Q: What surface does the binder cover on this target, a putative secreted protein from Edaphobacter aggregans? The binder is a 69-residue minibinder, and the target sequence may represent just one domain.

Target: MIELDEAAAGRPVTMQVGERVRITLPENRTTGYRWQVGGDCAGILAVEDDEAKPGSGVPGAGGERVWVFAAKAEGRCELRFESVRAWEKSSTGKTASFPVAVMKG

Starting binder: NKIEEIILKFIEEKLDNINGFAFYYLYILIKKIYKEVQSSKKFSKEFKKKMKKIYEFTEEEYQVLLKNQ

The predicted pose of the binder on its target:
């Protein structure tokens, strides 16, 4: 399992078919901001899990949003995350991008 | 519409600076604003839809806070 966080954004990640990546991004849900995932990875990566986790016991601290993707096919793509509020038409929050290369094992 | 922009900016500024302890008071305020906006003919349909989404969001978060007491 490959582990990525916000600090890894922008850096290419290499995977083999059958590998998984867990991406953890900060998310304070009480602000109304929620991460949305996009990009062009359909057919190369599949979402296996998408979970919001509360902060690790610190009152008033924001939580985390966690995804698990499985590499299904060889290819290159980019996972693009946008932090958005449901009532806004365009993102005013943070973004994070992860270029991905999936290689045959 | 300036008044719609002022209301939205006020709510967003409060949400930007909110902590978990103050969320209950902000929820009560947003609920009052929502009810006034929905009952008034001075606000656009688009703004009423935005306020509904804001209110639904705060209701959901308030319920989560109640369950995690």
């Amino acid at each position: 399992m490959i582990e990525l966080d916000e600090a890894a954004a922008g850096r290419p990640v290499t995977m083999q078919v059958g590998e998984r990546v867990r991406i953890t991004l900060p998310e304070n849900r009480t602000t109304g901001y929620r991460w949305q995932v996009g990009g062009d990875c359909a057919g190369i990566l599949a979402v296996e899990d998408d979970e919001a986790k509360p902060g690790s016991g610190v009152p008033g601290a924001g939580g985390e949003r966690v995804w698990v993707f499985a590499a299904k096919a060889e290819g290159r793509c980019e996972l693009r995350f946008e932090s958005v509020r449901a009532w806004e038409k365009s993102s005013t929050g943070k973004t994070a991008s992860f270029p991905v290369a999936v290689m045959k094992g | 519409n300036k008044i719609e922009e002022i209301i939205l900016k006020f709510i967003e500024e409060k949400l930007d600076n909110i902590n978990g302890f103050a969320f209950y008071y902000l929820y009560i305020l947003i609920k009052k604003i929502y009810k006034e906006v929905q009952s008034s003919k001075k606000f656009s349909k688009e703004f009423k839809k935005k306020m509904k989404k804001i209110y639904e969001f705060t209701e959901e978060e308030y319920q989560v806070l109640l369950k995690n007491q």

A: It covers a short helix, a neighbouring strand and nearby loops. From the binder's first helix, L15 rests against the target's T31 and W87, while D16 forms a salt bridge with R85. From its third helix, K50, K53, I54 and F57 gather around W87, and E61 pairs with the target's R29 and R34. All structures and binding effects here, however believable, are computed rather than measured.

Q: Each step is compared with the baseline, the best design so far. What comes of the binder replacements K53E/F57V?

A: The predicted effect is negative. Both positions still touch the target's W87, and V57 gains a backbone hydrogen bond to R34, but the smaller side chain gives up T30 and G32. The binder's E61 gains contact with T30 and loses its salt bridge to R34. Either replacement could be responsible, and neither is kept.

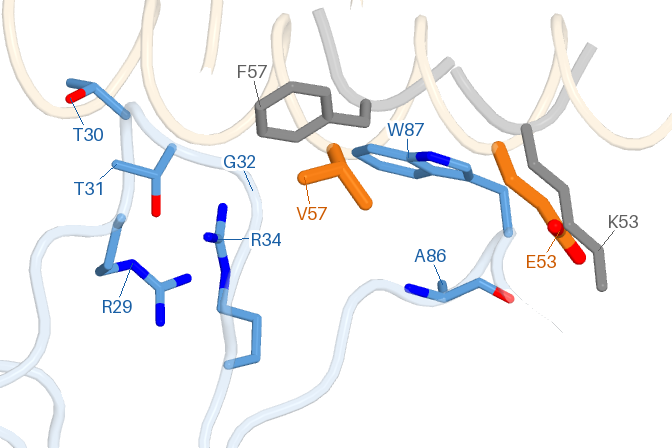
K53E/F57V near the target's T30, G32, R34 and W87, with old side chains in gray, new ones in orange and target residues in blue. These views use one predicted model apiece and draw its polar contacts as dashes; a bond that most other predictions lack is treated as absent in the text.

Q: What about I54F/E61W?

A: The predicted effect is strongly negative, and the binder can no longer be placed reliably. I54 sits against the target's W87, where a ring might crowd it, and tryptophan cannot reproduce E61's salt bridges to R29 and R34. Their shares of the damage cannot be separated.

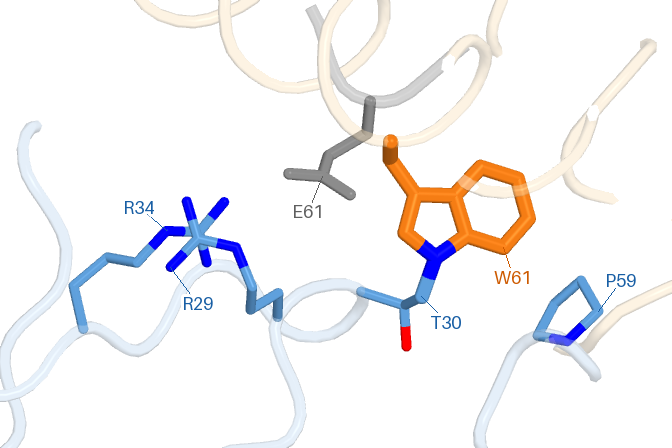
E61W with the target's R29, T30, R34 and P59.

Q: And L15D/K50L?

A: This pair has a large negative predicted effect, leaving the binding position uncertain. Both original residues touch the target's W87, and L15 also meets T31. Burying aspartate's charge there would plausibly be costly, though K50L may contribute too.

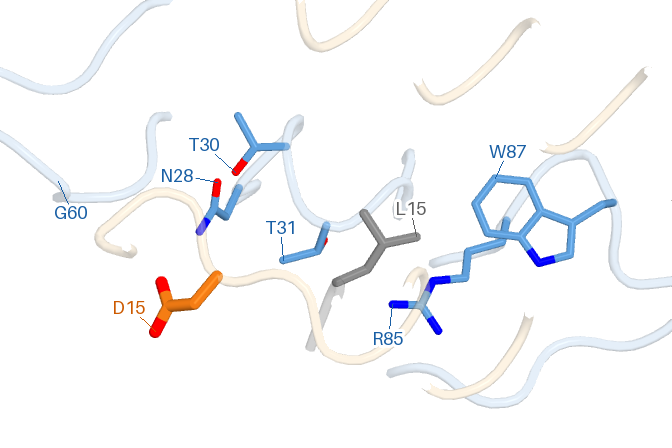
L15D, laid onto the earlier design's pose, near the target's T31, R85 and W87.

Q: How does V64F fare?

A: Its predicted effect is positive. V64, on the binder's third helix, has no consistent contact with the target, whereas phenylalanine reaches R29, A52 and P54. The binder's E61 also picks up T30. The ring probably helps by covering nonpolar surface that valine is too short to reach. V64F enters the baseline.

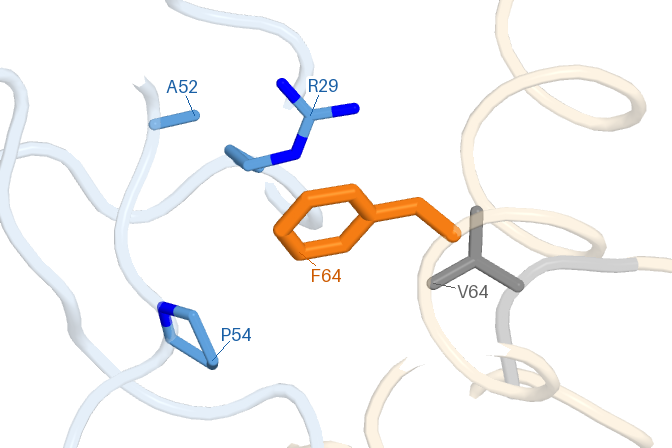
V64F with the target's R29, A52 and P54.

Q: What does K53F do?

A: The predicted effect is sharply negative, with no dependable arrangement of the complex. The binder's lysine lies along the target's W87, and its flexible chain may fit there in a way phenylalanine cannot. Without new contacts to inspect, the cause stays open.

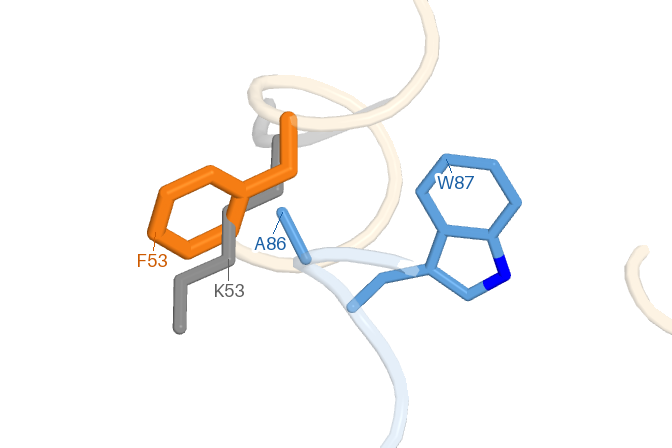
K53F beside the target's A86 and W87.

Q: What happens with E46I/N68L?

A: Here the predicted effect is heavily negative, and the binder's placement becomes unclear. E46, on the third helix, only grazes the target's K89, and N68, near the binder's end, rests against P54. Both replacements swap polar groups for hydrocarbon, but these modest contacts do not explain so large a loss.

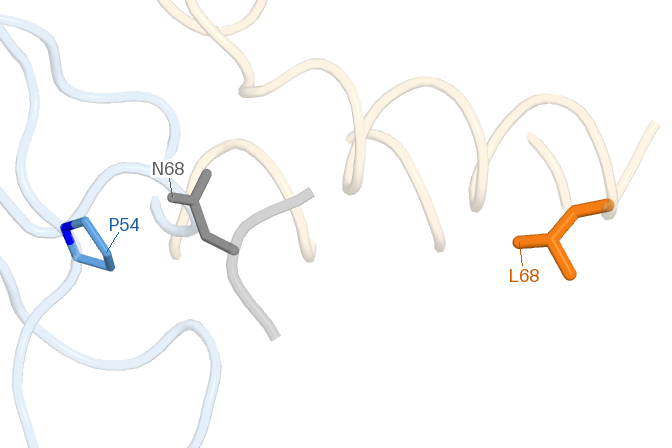
N68L, laid onto the earlier design's pose, beside the target's P54.

Q: What about L15K?

A: A strongly negative effect is predicted, and the binder has no well-defined position. This time the change at 15 stands alone. Leucine fits between the target's T31 and W87, so lysine presumably brings a charge into a spot suited to hydrocarbon, with the target's positive R85 nearby.

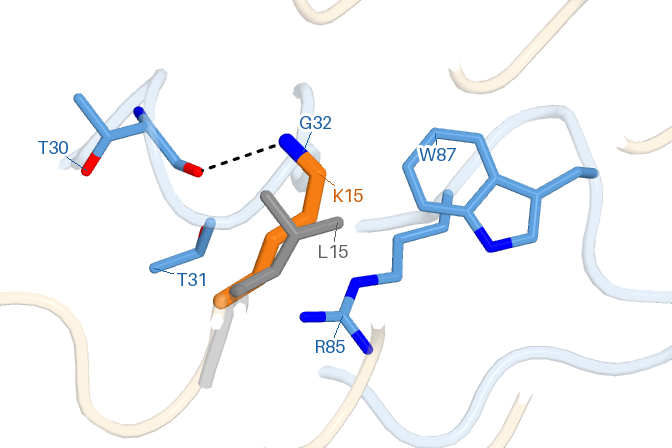
L15K among the target's T31, R85 and W87.

Q: Where does F64L lead?

A: To a negative predicted effect. The binder's phenylalanine spans the target's R29, A52 and P54, while leucine merely brushes R29. Since valine also falls short, being hydrophobic seems insufficient here without the ring's reach and breadth. F64 stays.

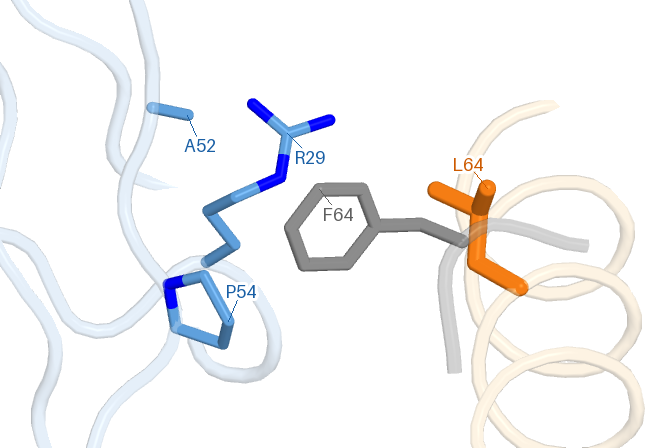
F64L with the target's R29, A52 and P54.

Q: How does L15S turn out?

A: Its predicted effect is severely negative, with no trustworthy model of the complex. Serine is uncharged, so charge cannot be the whole story at this binder position. The variants with aspartate, lysine and serine all lack leucine's branched nonpolar group against the target's T31 and W87, which is probably what matters.

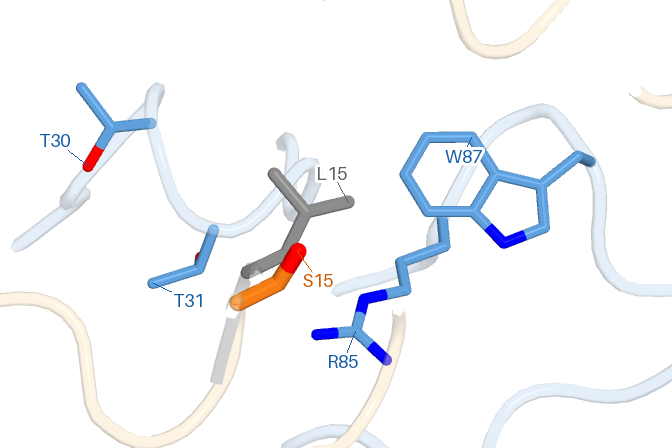
L15S near the target's T30, T31 and W87.

Q: And F57N?

A: The predicted effect comes out negative. In the baseline, F57 touches the target's T30, G32, R34 and W87. Asparagine keeps W87 and hydrogen bonds to R34, and the binder's L65 gains contact with P59, but T30 and G32 are let go. Those gains apparently do not repay the loss of nonpolar cover, so F57 remains.

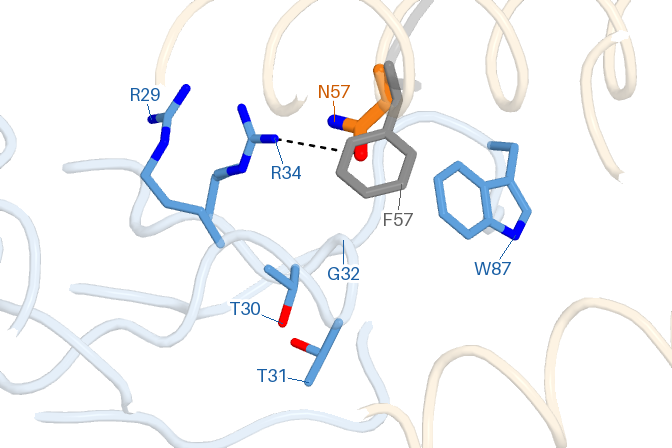
F57N with the target's T30, G32, R34 and W87.

Q: What is the result of E46Y?

A: A large negative effect is predicted, and the binder's location is again in doubt. E46 makes only a glancing contact with the target's K89, which hardly accounts for this. Both tyrosine and the earlier isoleucine remove a negative charge, so the acid may matter to long-range attraction or to the binder's own fold.

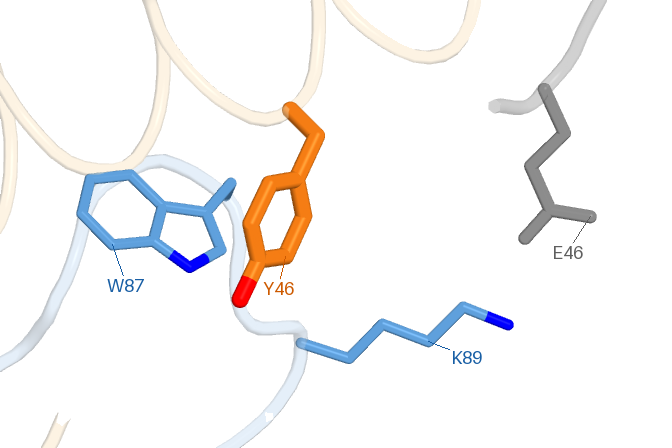
E46Y, laid onto the earlier design's pose, near the target's W87 and K89.

Q: What about K53Y/E61Q?

A: Together they have a negative predicted effect. Y53 touches the target's A86 as well as W87, so a ring can be accommodated here, despite the phenylalanine result. Q61 trades the salt bridges to R29 and R34 for hydrogen bonds to T30 and R34. Elsewhere on the binder, E60 pairs with R29 and F57 loses T30. No one replacement can be blamed, and the baseline stands.

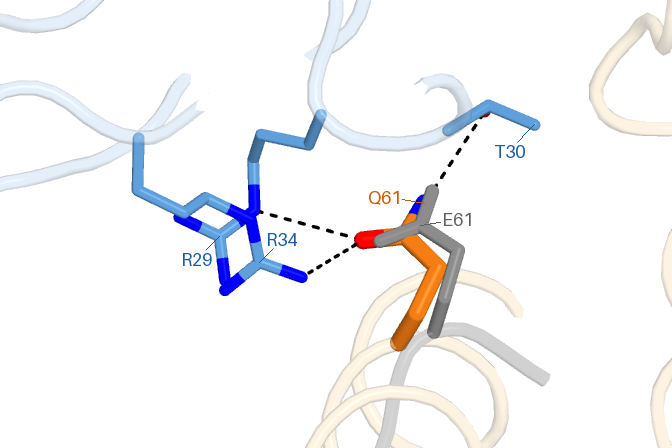
E61Q with the target's R29, T30 and R34.

Q: How does K53L/F57V do?

A: For this pair the predicted effect is positive. L53 lies against the target's A86 and W87. V57 holds G32 and W87 and makes a backbone hydrogen bond to R34, though it lacks T30. The binder's E60 gains a salt bridge to R29 and L65 reaches P59, while E61 loses its bridge to R34.

The contrast with K53E/F57V suggests that leucine suits the tryptophan's surroundings better than glutamate does. The baseline has gained F64 since then, however, and neither replacement is isolated. Both are carried forward.

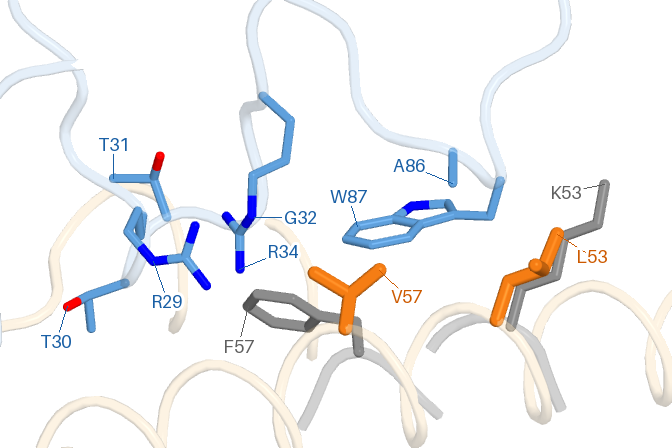
K53L/F57V near the target's G32, R34, A86 and W87.

Q: What comes of I18P/E46D?

A: The predicted effect is about neutral. In the loop after the binder's first helix, proline contacts the target's T31 and G60 where isoleucine meets T30. E46 forms a salt bridge with K89 in this baseline, and the shorter aspartate makes no lasting contact. That bridge thus looks dispensable, unless proline compensates, and aspartate does preserve the negative charge. Neither replacement is adopted.

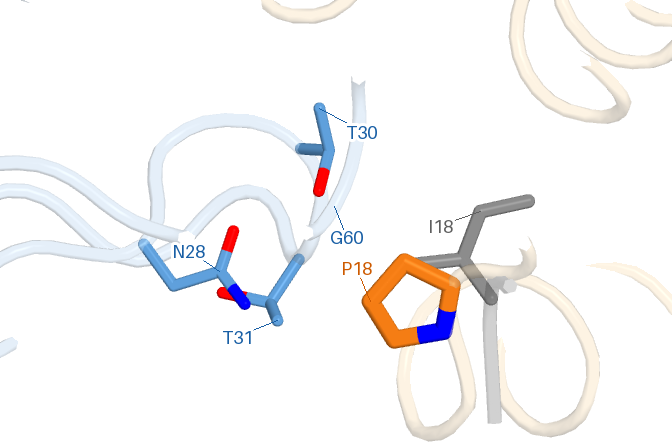
I18P with the target's T30, T31 and G60.

Q: And A22G/E61S?

A: A positive effect is predicted. Position 22, on the binder's second helix, has no persistent target contact before or after. S61 gives up glutamate's salt bridge to R29 and its contacts with T30, and instead hydrogen bonds to R34 and the backbone of R29. The binder's F64 now also touches the target's K53, and L65 meets T30. A smaller residue at 61 may let the helix settle closer, but glycine could also alter the binder's internal packing. The pair joins the baseline.

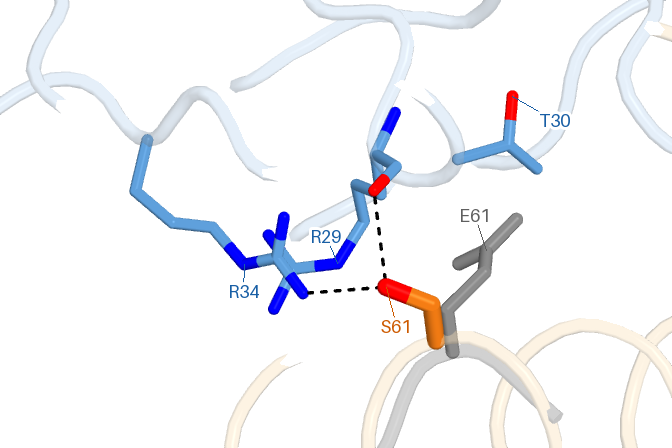
E61S with the target's R29, T30 and R34.

Q: What does E12Q do?

A: The predicted effect is essentially neutral. E12, on the binder's first helix, hydrogen bonds to the target's W87 but sits near the similarly charged E88. Glutamine keeps the bond and removes that charge, while the binder's L65 loses contact with P59. Any relief from repulsion seems small or offset, so E12 stays.

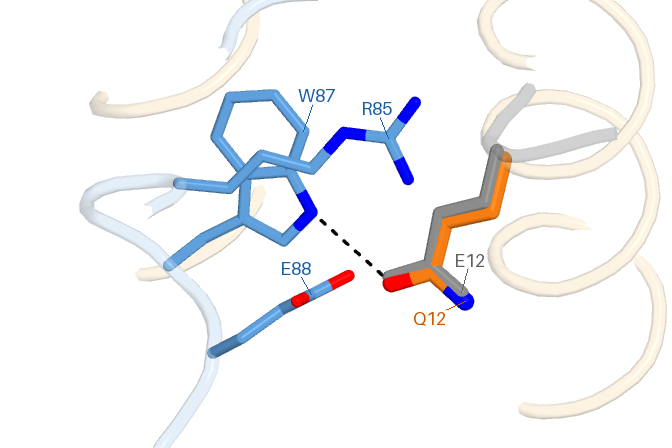
E12Q near the target's R85, W87 and E88.

Q: Which design is best overall?

A: The one carrying A22G/K53L/F57V/E61S/V64F. Its predicted binding is far better than that of the starting design, and its interface is modelled with confidence.

Final binder: NKIEEIILKFIEEKLDNINGFGFYYLYILIKKIYKEVQSSKKFSKEFKKKMKLIYEVTEESYQFLLKNQ

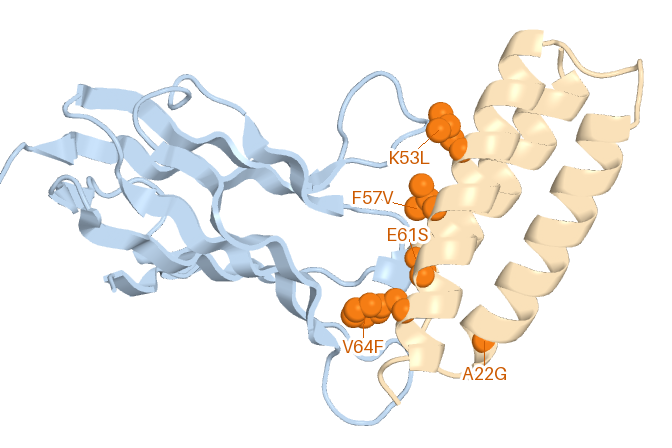
The whole final complex, with the target in pale blue, the binder in pale orange and side chains that differ from the start as orange spheres.

Q: What does this target want from a binder?

A: The predictions favor nonpolar cover around the target's W87, supplied by the binder's L15, L53, I54 and V57 and the hydrocarbon part of K50. Leucine at 15 looks especially important, while L53 and V57 are supported only as a pair. They also favor a broad ring at binder position 64, reaching the target's R29, A52, K53 and P54. The binder's F21, Y24 and L65 add cover over P59.

The target's arginines are best matched, in these models, by a mix of acids and hydrogen-bonding groups. The binder's D16 pairs with R85 and E60 with R29 and R34, while a small serine at 61, introduced alongside G22, bonds to R34 and the R29 backbone.

The predictions argue against charged or small polar residues at binder position 15, phenylalanine at 53, asparagine at 57 and smaller aliphatic side chains at 64. They favor keeping an acid at 46, for reasons the contacts leave unclear, and avoiding the bulky combination I54F/E61W.